Target: WYL domain-containing protein from Erysipelotrichales, possibly one domain of it: MQDIRKLDTSADALRNSFDPYAYSKTKMYMYSGEPVAVFLRCHKMILNDVIDQFGQEIILQETKDSDYFIARIYSTETGIMYYAMQYALYCEILEPSELRERVRNNLRKALSVYEKDKA

Starting binder, an antibody Fv with each chain numbered sequentially: VH: QVQLVQSGGEVKKPGASVKVSCKASGYTFELRSFSWVRQAPGQGLEWMGWIFPLANITKYAQKVQGRVSMTIDTHTSTANMELRSLRSDDTAVYYCAKIFVLEVPSDDVDNEGVWGQGTTVTVSS VL: DVVMTQSPLSLPVTLGQPASISCRSSQSLRPGSNNDFLSWFQQRPGQSPRRLIYKASDRDSGVPDRFSGSGSGTDFTLKISRVEAEDVGVYYCMQDLQIPFTFGGGTKVEIK

Predicted starting complex, target first:
């Protein structure tokens, strides 16, 4: 049940704070919100996936370990959080620390789901 | 410690091309990202572009898009910037630099910034 | 593009006195709860630029304590608490939030 006129007003306010280019690149996660800059440490195996997901406008930098790189991504927190949980074996959020901590806590809870029933 | 040593100054005519080289001394120019920045006489700094070799990605400022090529020869640890169809307003000192250093809390990130000494390119008829 | 505006353009200062340089961006450089993506560079006469400050307020390694950065969002300040002769040069702010990275127009500090 939705009021189309009120949705149109909300969409206009959202559009005024919204980067259409960034939105098109994150639409598969289907979230809207203020973009933030997030730093991911990624294994090079997911390099093309990171670029495909977040676009070629991301900033990339090498690390001392040639198997890893840093990506700075300008996207919604929720979209990046789900990406980081999906690829948890291959990437780590470095900043913002609040977002890193949320992912860490979610992964602990997820692990406990698989360990809880063993006695 | 990494140093960036650039090729010598050049005088060119309008319509010509110039290639400025930048060689890392010390260690491991491979897989490193860096930028080219220029400074016209008596003017400020202008970012020209950036290269990330691992993904073979380059990004160029709109003002030079279509006229510039940035490459890395990993065999010689040498970066090259070629600017074609030179105009008099391309007269500037050209720097290779690691000006963007991601400052993140990670022990394995190299946060060392470094600039080459600059290469003067003069375009005059 | 993010426009970076510095003031003043020229700043004559007496040795030992403080100096203050302003930088304003056309949009916020602090996305969400992150740090500000603002750096300060010093270019001494005849030399390449050198980074002094990153994240608006963090001093680079080897930068003297007399340099400090402050501000957030769109308004930033670089201060030199006691100007020394070696501080002569042009100072630039730069944003690295989004490509193209952009510099302020520069502030020339000189001893009067």
């Amino acid at each position: 049940m939705q009021d189309i006129r009120k949705l149109d007003t909300s969409a206009d306010a959202l559009r005024n704070s919204f980067d259409p280019y960034a939105y098109s690149k994150t639409k598969m996660y289907m979230y809207s919100g203020e973009p933030v800059a997030v730093f991911l440490r990624c294994h090079k195996m997911i390099l093309n996936d990171v670029i495909d997901q977040f676009g070629q406008e991301i900033i990339l930098q090498e690390t001392k370990d040639s198997d890893y790189f840093i990506a700075r991504i300008y996207s919604t927190e929720t979209g990046i959080m789900y990406y980081a949980m999906q690829y948890a074996l291959y990437c780590e959020i470095l900043e913002p620390s609040e977002l890193r901590e949320r992912v860490r806590n979610n992964l602990r809870k997820a692990l406990s789901v698989y360990e809880k029933d063993k006695a | 410690q990494v140093q960036l040593v650039q090729s010598g100054g050049e005088v060119k005519k309008p319509g010509a091309s110039v290639k400025v080289s930048c060689k890392a001394s010390g260690y491991t120019f491979e897989l490193r990202s860096f930028s080219w920045v220029r400074q016209a006489p008596g003017q400020g700094l202008e970012w020209m572009g950036w290269i990330f070799p691992l993904a073979n990605i380059t990004k160029y400022a709109q003002k030079v898009q279509g006229r510039v090529s940035m490459t890395i020869d990993t065999h010689t640890s040498t970066a090259n910037m070629e600017l074609r169809s030179l105009r008099s307003d391309d007269t500037a000192v050209y720097y290779c630099a690691k000006i963007f250093v991601l400052e993140v809390p990670s022990d394995d990130v190299d946060n060392e910034g470094v600039w080459g000494q600059g290469t003067t390119v003069t375009v005059s008829s | 593009d993010v426009v970076m505006t510095q003031s003043p353009l020229s700043l004559p200062v007496t040795l030992g006195q403080p100096a203050s340089i302003s930088c304003r961006s056309s949009q916020s450089l602090r996305p969400g709860s992150n740090n500000d993506f603002l750096s300060w560079f010093q270019q001494r006469p005849g030399q390449s630029p050198r980074r002094l400050i990153y994240k608006a307020s963090d001093r680079d390694s080897g930068v003297p304590d007399r340099f400090s950065g402050s501000g957030s969002g769109t308004d930033f300040t670089l201060k030199i608490s006691r100007v020394e002769a070696e501080d002569v040069g042009v100072y630039y702010c730069m944003q690295d939030l989004q490509i193209p990275f952009t510099f302020g127009g520069g502030t020339k500090v000189e001893i009067k």

Nothing here was measured in a lab: the structures are computed models, and each effect on binding was called from how a structure prediction model scored the interface.

## Heavy-chain 104 and light-chain 33

The first mutant carried V to P at position 104 of the heavy chain (CDR-H3) and S to K at position 33 of the light chain (CDR-L1). V104 had packed against the target's F39 and L94, while S33 only grazed P96. The double mutant was predicted to associate with the target as readily as the parent, which was kept. P104 lost its steady contacts. K33 packed on E77, P96 and E98 and formed salt bridges with both glutamates, as a positive charge near two acids might. The gain on one chain may have offset the loss on the other.

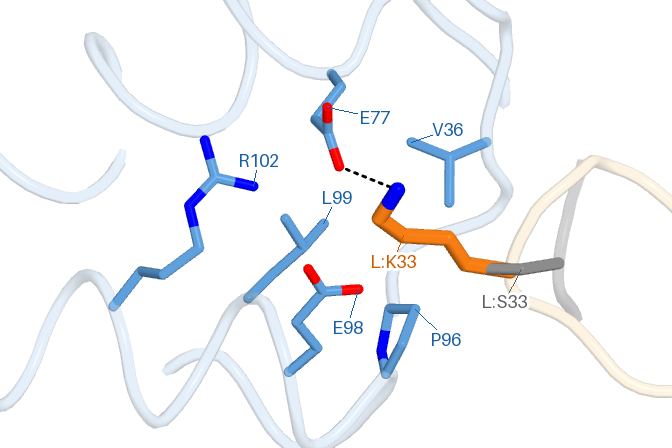
Light-chain S to K at position 33, with the old side chain in gray, the new one in orange and target residues including E77, P96 and E98 in blue. Throughout, dashed lines are the polar contacts of just the one model drawn; the text counts only contacts that most of the models share.

## Heavy-chain 102 and light-chain 32, 35 and 97

Four swaps came together: L to S at position 102 of the heavy chain (CDR-H3), and in the light chain G to Q at position 32, N to R at position 35 (both CDR-L1) and L to M at position 97 (CDR-L3). L102 had packed on F39, Q61 and I70, with a backbone hydrogen bond to Q61. L97 made a backbone hydrogen bond to R72; G32 and N35 made only faint contacts. Toward the target, this mutant was predicted to be neither stronger nor weaker, so the parent stayed. S102 kept only a light touch on Q61, and M97 lost its hydrogen bond. Q32 packed on E34 and V36, while R35 packed on F39 and paired with E95, its opposite in charge. New polar contacts probably made up for lost greasy ones.

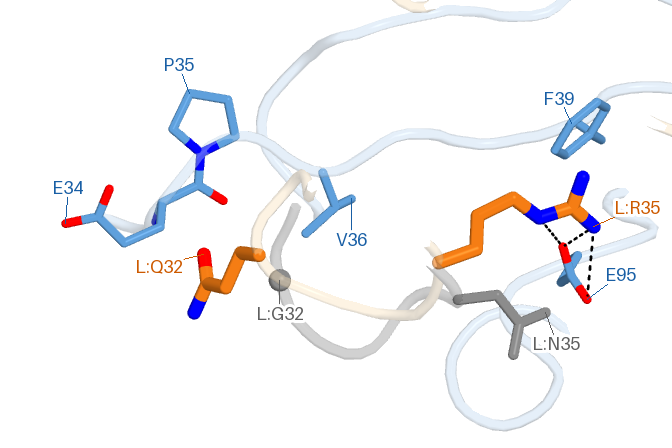
Light-chain G to Q at position 32 and N to R at position 35, near target residues E34, V36, F39 and E95.

## Heavy-chain 57 and 109

Next came I to Y at position 57 (CDR-H2) and V to M at position 109 (CDR-H3), both in the heavy chain. I57 had packed on I51 of a target helix, and V109 on I70 of a strand. With both swaps introduced, the predicted affinity held steady, and the parent was retained. Y57 packed on I51 and I58, and its side chain hydrogen-bonded to the backbone of G55. M109 moved over to Q61. Elsewhere, heavy-chain K59 and K98 lost salt bridges with E57 and E62, which may have cancelled what the larger tyrosine gained.

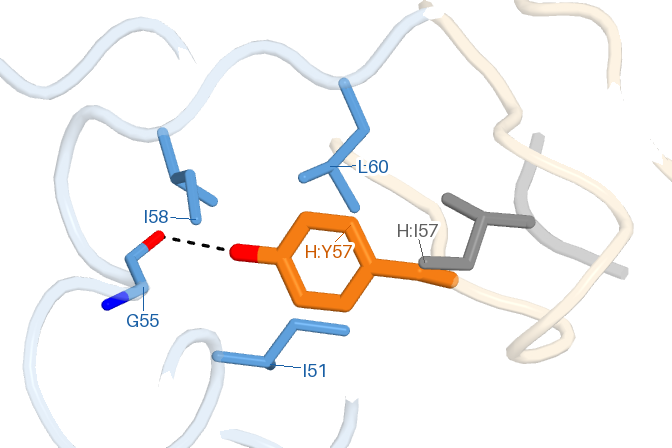
Heavy-chain I to Y at position 57, beside target residues I51, G55, I58 and L60.

## Heavy-chain 31 and 54

This mutant paired L to N at position 31 (CDR-H1) with L to Y at position 54 (CDR-H2), again in the heavy chain. L31 had only brushed E62 and S66; L54 had packed on L47 and F69. The model expected it to associate as readily as the parent, which remained in place. N31 still just brushed E62. Y54 held on to L47 but exchanged F69 for K44. An aromatic ring can pack on either kind of neighbor, so this was probably an even trade.

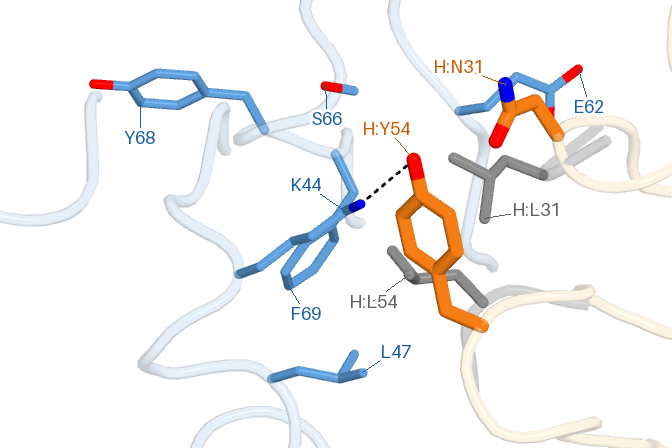
Heavy-chain L to Y at position 54 and L to N at position 31, with target residues including K44, L47, E62 and F69.

## Heavy-chain 52, 57, 102 and 108

Four heavy-chain swaps followed: F to H at position 52 and I to F at position 57 in CDR-H2, and L to T at position 102 and D to E at position 108 in CDR-H3. F52 had packed on L60 and Q61, I57 on I51, and L102 on F39, Q61 and I70. D108 had formed a salt bridge with R41, packed on T63 and shared a backbone hydrogen bond with K64. Toward the target, this mutant was predicted to be the stronger binder, and it became the new parent. F57 now reached I51, I58 and L60, while E108 kept the salt bridge and the T63 contact. H52 kept only L60, and T102 little at all. The larger hydrophobic ring at 57 is a plausible source of the gain, but the four swaps were never separated.

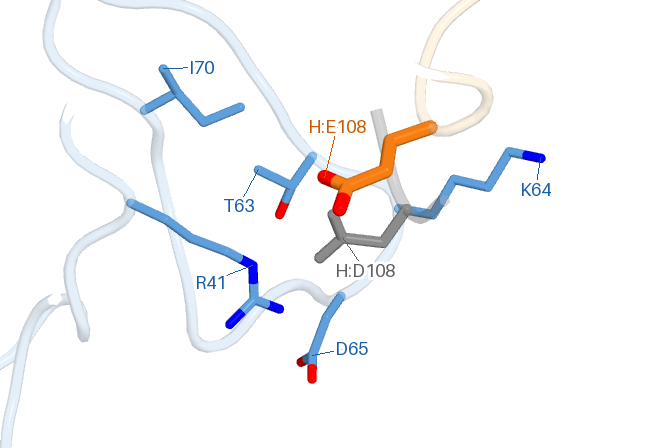
Heavy-chain D to E at position 108, near target residues R41, T63 and K64.

## Heavy-chain 52 and light-chain 33

Here H went to F at position 52 of the heavy chain, restoring the starting residue, and S to K at position 33 of the light chain was tried again. H52 had packed on L60; S33 barely met A37 and P96. With the two swaps, the predicted affinity rose, and the mutant became the parent. F52 packed on L60, Q61 and E62. K33 packed on E77, P96 and E98 and formed a salt bridge with E77, despite lying close to the like-charged R102. Opposite charge probably helped at 33, yet the same lysine had brought no net gain alongside P104, so the credit remains shared.

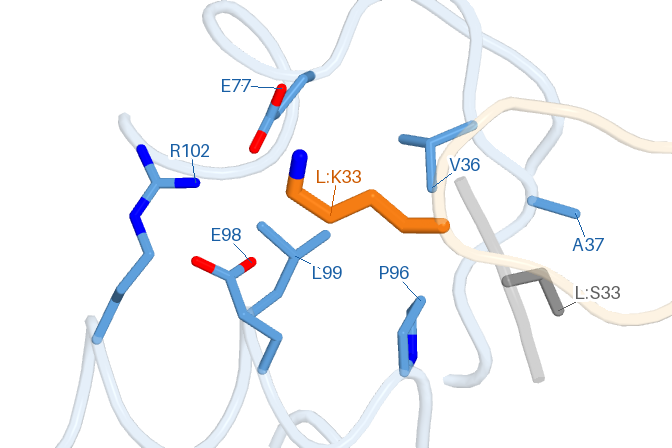
Light-chain S to K at position 33 in the later parent, with target residues including A37, E77, P96, E98 and R102.

## Heavy-chain 104 and light-chain 31

The next mutant had V to I at position 104 of the heavy chain and P to Y at position 31 of the light chain (CDR-L1). V104 had packed on F39 and I70, and P31 on Y74. Toward the target, the mutant was predicted to be the weaker binder, and the parent was kept. The new residues did make contacts: I104 packed on F39, L94 and E95, and Y31 packed on F39 and hydrogen-bonded to E95. But light-chain K33 lost its salt bridge with E77, a likely cost of fitting bulkier side chains.

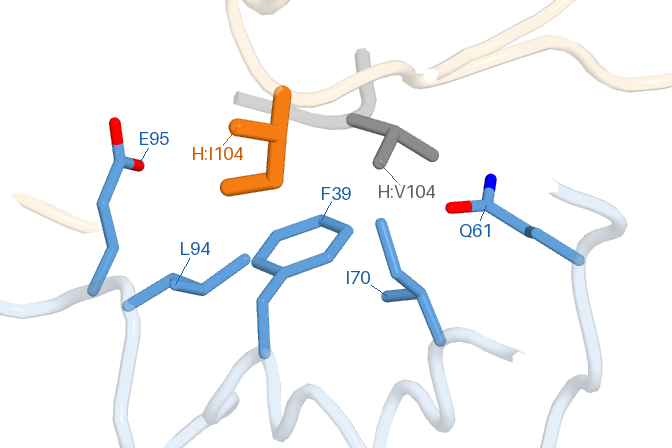
Heavy-chain V to I at position 104, beside target residues F39, I70, L94 and E95.

## Light-chain 35 and 98

Two light-chain swaps came next: N to Y at position 35 (CDR-L1) and Q to R at position 98 (CDR-L3). N35 had no steady contact, and Q98 packed on Y74. With both introduced, the predicted affinity rose, and this mutant became the parent. R98 stayed packed on Y74 and added a salt bridge with E57; Y35 only skimmed F39. The contacts point to the new charge pair at 98, though neither swap was tested alone.

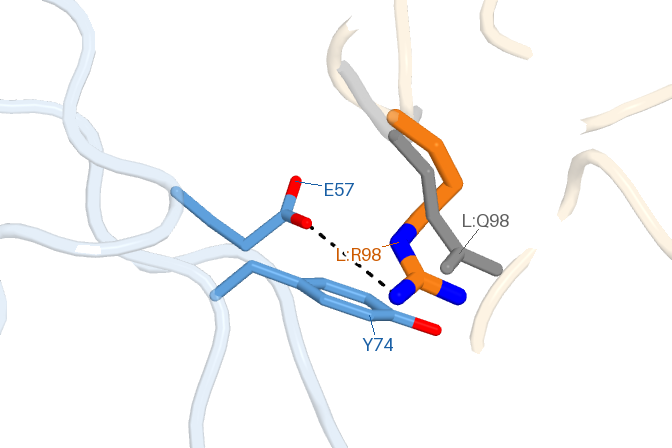
Light-chain Q to R at position 98, with target residues E57 and Y74.

## Light-chain 33 and 96

This mutant combined K to T at position 33 with D to E at position 96 (CDR-L3), both in the light chain. K33 had salt bridges with E77 and E98 and packed on P96, E98 and L99. D96 made a backbone hydrogen bond to R72. The mutant was predicted to associate less readily than the parent, which therefore stayed. T33 barely reached P96, while E96 kept its backbone bond. Losing the positive charge beside two glutamates is the likelier cause.

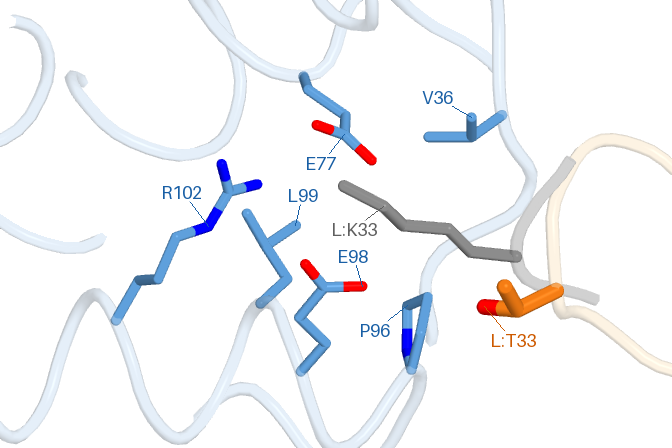
Light-chain K to T at position 33, near target residues E77, P96, E98 and L99.

## Heavy-chain 29 and 108

In the heavy chain, F went to E at position 29 (CDR-H1) and E to Y at position 108. F29 had packed on K64. E108 held its salt bridge with R41, its packing on T63 and its backbone hydrogen bond with K64. Toward the target, the mutant was predicted to be neither stronger nor weaker, and the parent stood. E29 made only slight contact with T63 and K64. Y108 packed on R41 and L94 and kept the backbone bond. Packing by the aromatic ring may have replaced the lost charge pair.

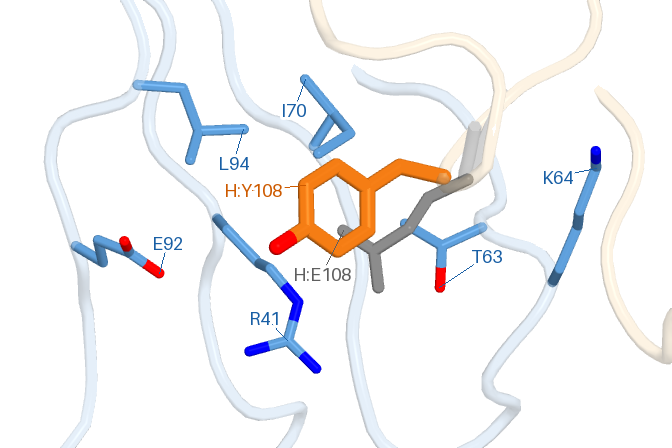
Heavy-chain E to Y at position 108, with target residues including R41, T63, K64 and L94.

## Heavy-chain 108 and light-chain 35, 98 and 99

Four swaps were combined: E to R at position 108 of the heavy chain, and Y to H at position 35, R to Y at position 98 and I to F at position 99 (CDR-L3) of the light chain. E108 and R98 had salt bridges with R41 and E57 respectively. I99 had packed on E57 and I59, with a backbone hydrogen bond to E57, and Y35 did little. With these swaps, the predicted affinity fell by a large margin, and the parent was kept. R108 sat close to R41 and R100, though it also paired with E92. Y98 kept Y74 but lost E57, F99 kept only I59, and H35 touched nothing steadily. Like charges crowding together at 108 probably hurt, but the share of each swap is unknown.

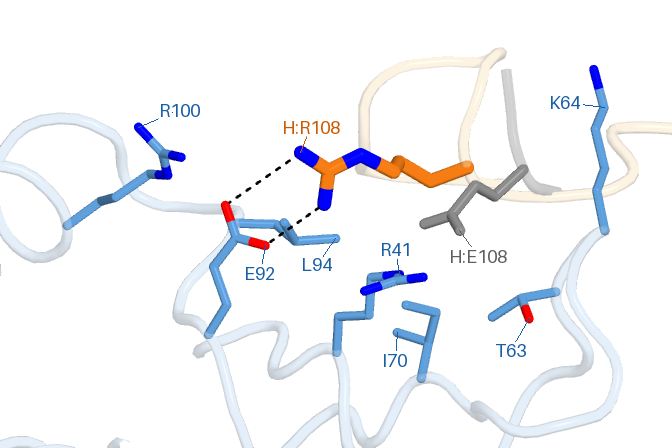
Heavy-chain E to R at position 108, near target residues R41, E92, L94 and R100.

## Heavy-chain 104 and light-chain 96

The next pair was V to A at position 104 of the heavy chain and D to M at position 96 of the light chain. V104 had packed on F39 and L94, and D96 made its backbone hydrogen bond to R72. The mutant was expected to associate as readily as the parent, which was retained. A104 packed only on I70, and M96 kept the backbone bond. That bond does not depend on the side chain's charge, which may be why 96 tolerated the swap.

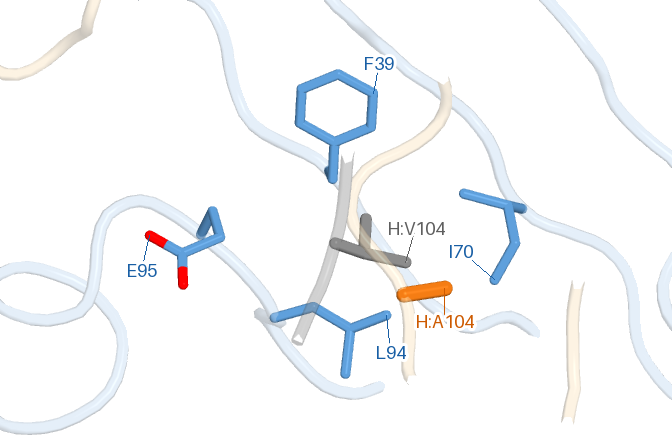
Heavy-chain V to A at position 104, beside target residues F39, I70 and L94.

## Heavy-chain 111 and light-chain 35

This mutant had N to M at position 111 of the heavy chain (CDR-H3) and Y to W at position 35 of the light chain. N111 had barely met Q61, and Y35 barely met F39. Toward the target, it was predicted to be neither stronger nor weaker, so the parent stayed. M111 made no steady contact, whereas W35 packed on F39 and E95. The contacts do not explain why that extra packing brought no gain.

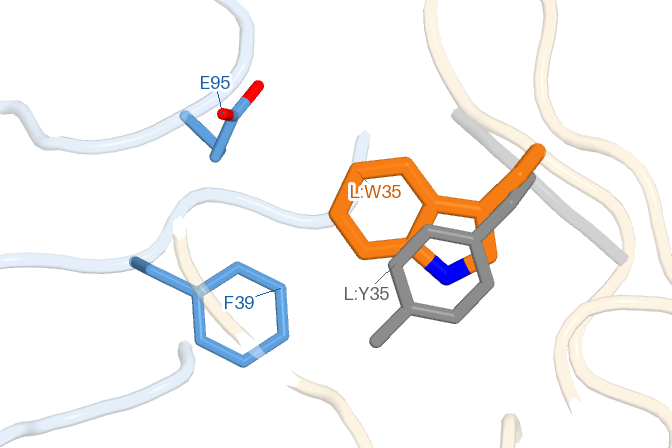
Light-chain Y to W at position 35, with target residues F39 and E95.

## Heavy-chain 98 and light-chain 97

Last came K to L at position 98 of the heavy chain (CDR-H3) and L to V at position 97 of the light chain. K98 had only grazed Q61; L97 packed on Y74 and made a backbone hydrogen bond to R72. With both introduced, the predicted affinity fell, and the parent was kept. L98 touched nothing steadily. V97 switched its backbone bond to Y74 and lost its packing there, perhaps because valine is smaller. K33 also lost its contact with P96.

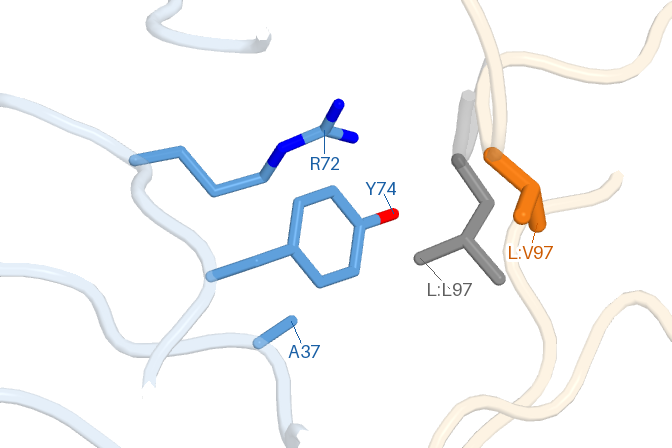
Light-chain L to V at position 97, near target residues R72 and Y74.

## The best design

The best design was the mutant that brought in light-chain Y35 and R98. It differs from the start by F57, T102 and E108 in the heavy chain and K33, Y35 and R98 in the light chain. It is predicted to bind far more strongly than the start, though its modelled interface is only moderately confident.

Final binder: VH: QVQLVQSGGEVKKPGASVKVSCKASGYTFELRSFSWVRQAPGQGLEWMGWIFPLANFTKYAQKVQGRVSMTIDTHTSTANMELRSLRSDDTAVYYCAKIFVTEVPSDEVDNEGVWGQGTTVTVSS VL: DVVMTQSPLSLPVTLGQPASISCRSSQSLRPGKNYDFLSWFQQRPGQSPRRLIYKASDRDSGVPDRFSGSGSGTDFTLKISRVEAEDVGVYYCMQDLRIPFTFGGGTKVEIK

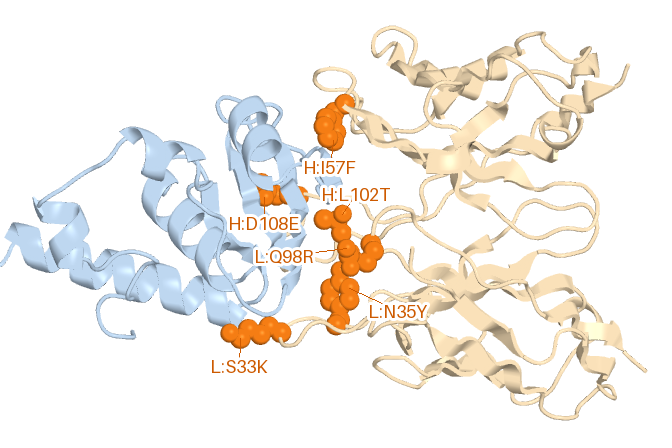
The whole final complex, with the target in pale blue, the binder in pale orange and the side chains that differ from the start as orange spheres.

## What this target wants from a binder

The predictions favor a greasy heavy-chain patch: F52 and F57 against I51, I58 and L60, with L54 and A55 on L47. Around it they favor charges that answer the target's own. Light-chain 33 calls for lysine facing E77 and E98, and light-chain 98 for arginine facing E57. Heavy-chain 108 suits an acid facing R41; tyrosine held level there, while arginine appeared in the worst mutant and is best avoided.

Heavy-chain 104 rewarded no change: proline and alanine held level, and isoleucine came with a loss. At light-chain 97, leucine looks safer than valine. Light-chain 96 works through its backbone, so its side chain seems to matter less. Light-chain 35 is loosely held, and even a well-packed tryptophan added nothing there.

Most of these swaps were made in company, so each preference is a lead to test singly, not a settled rule.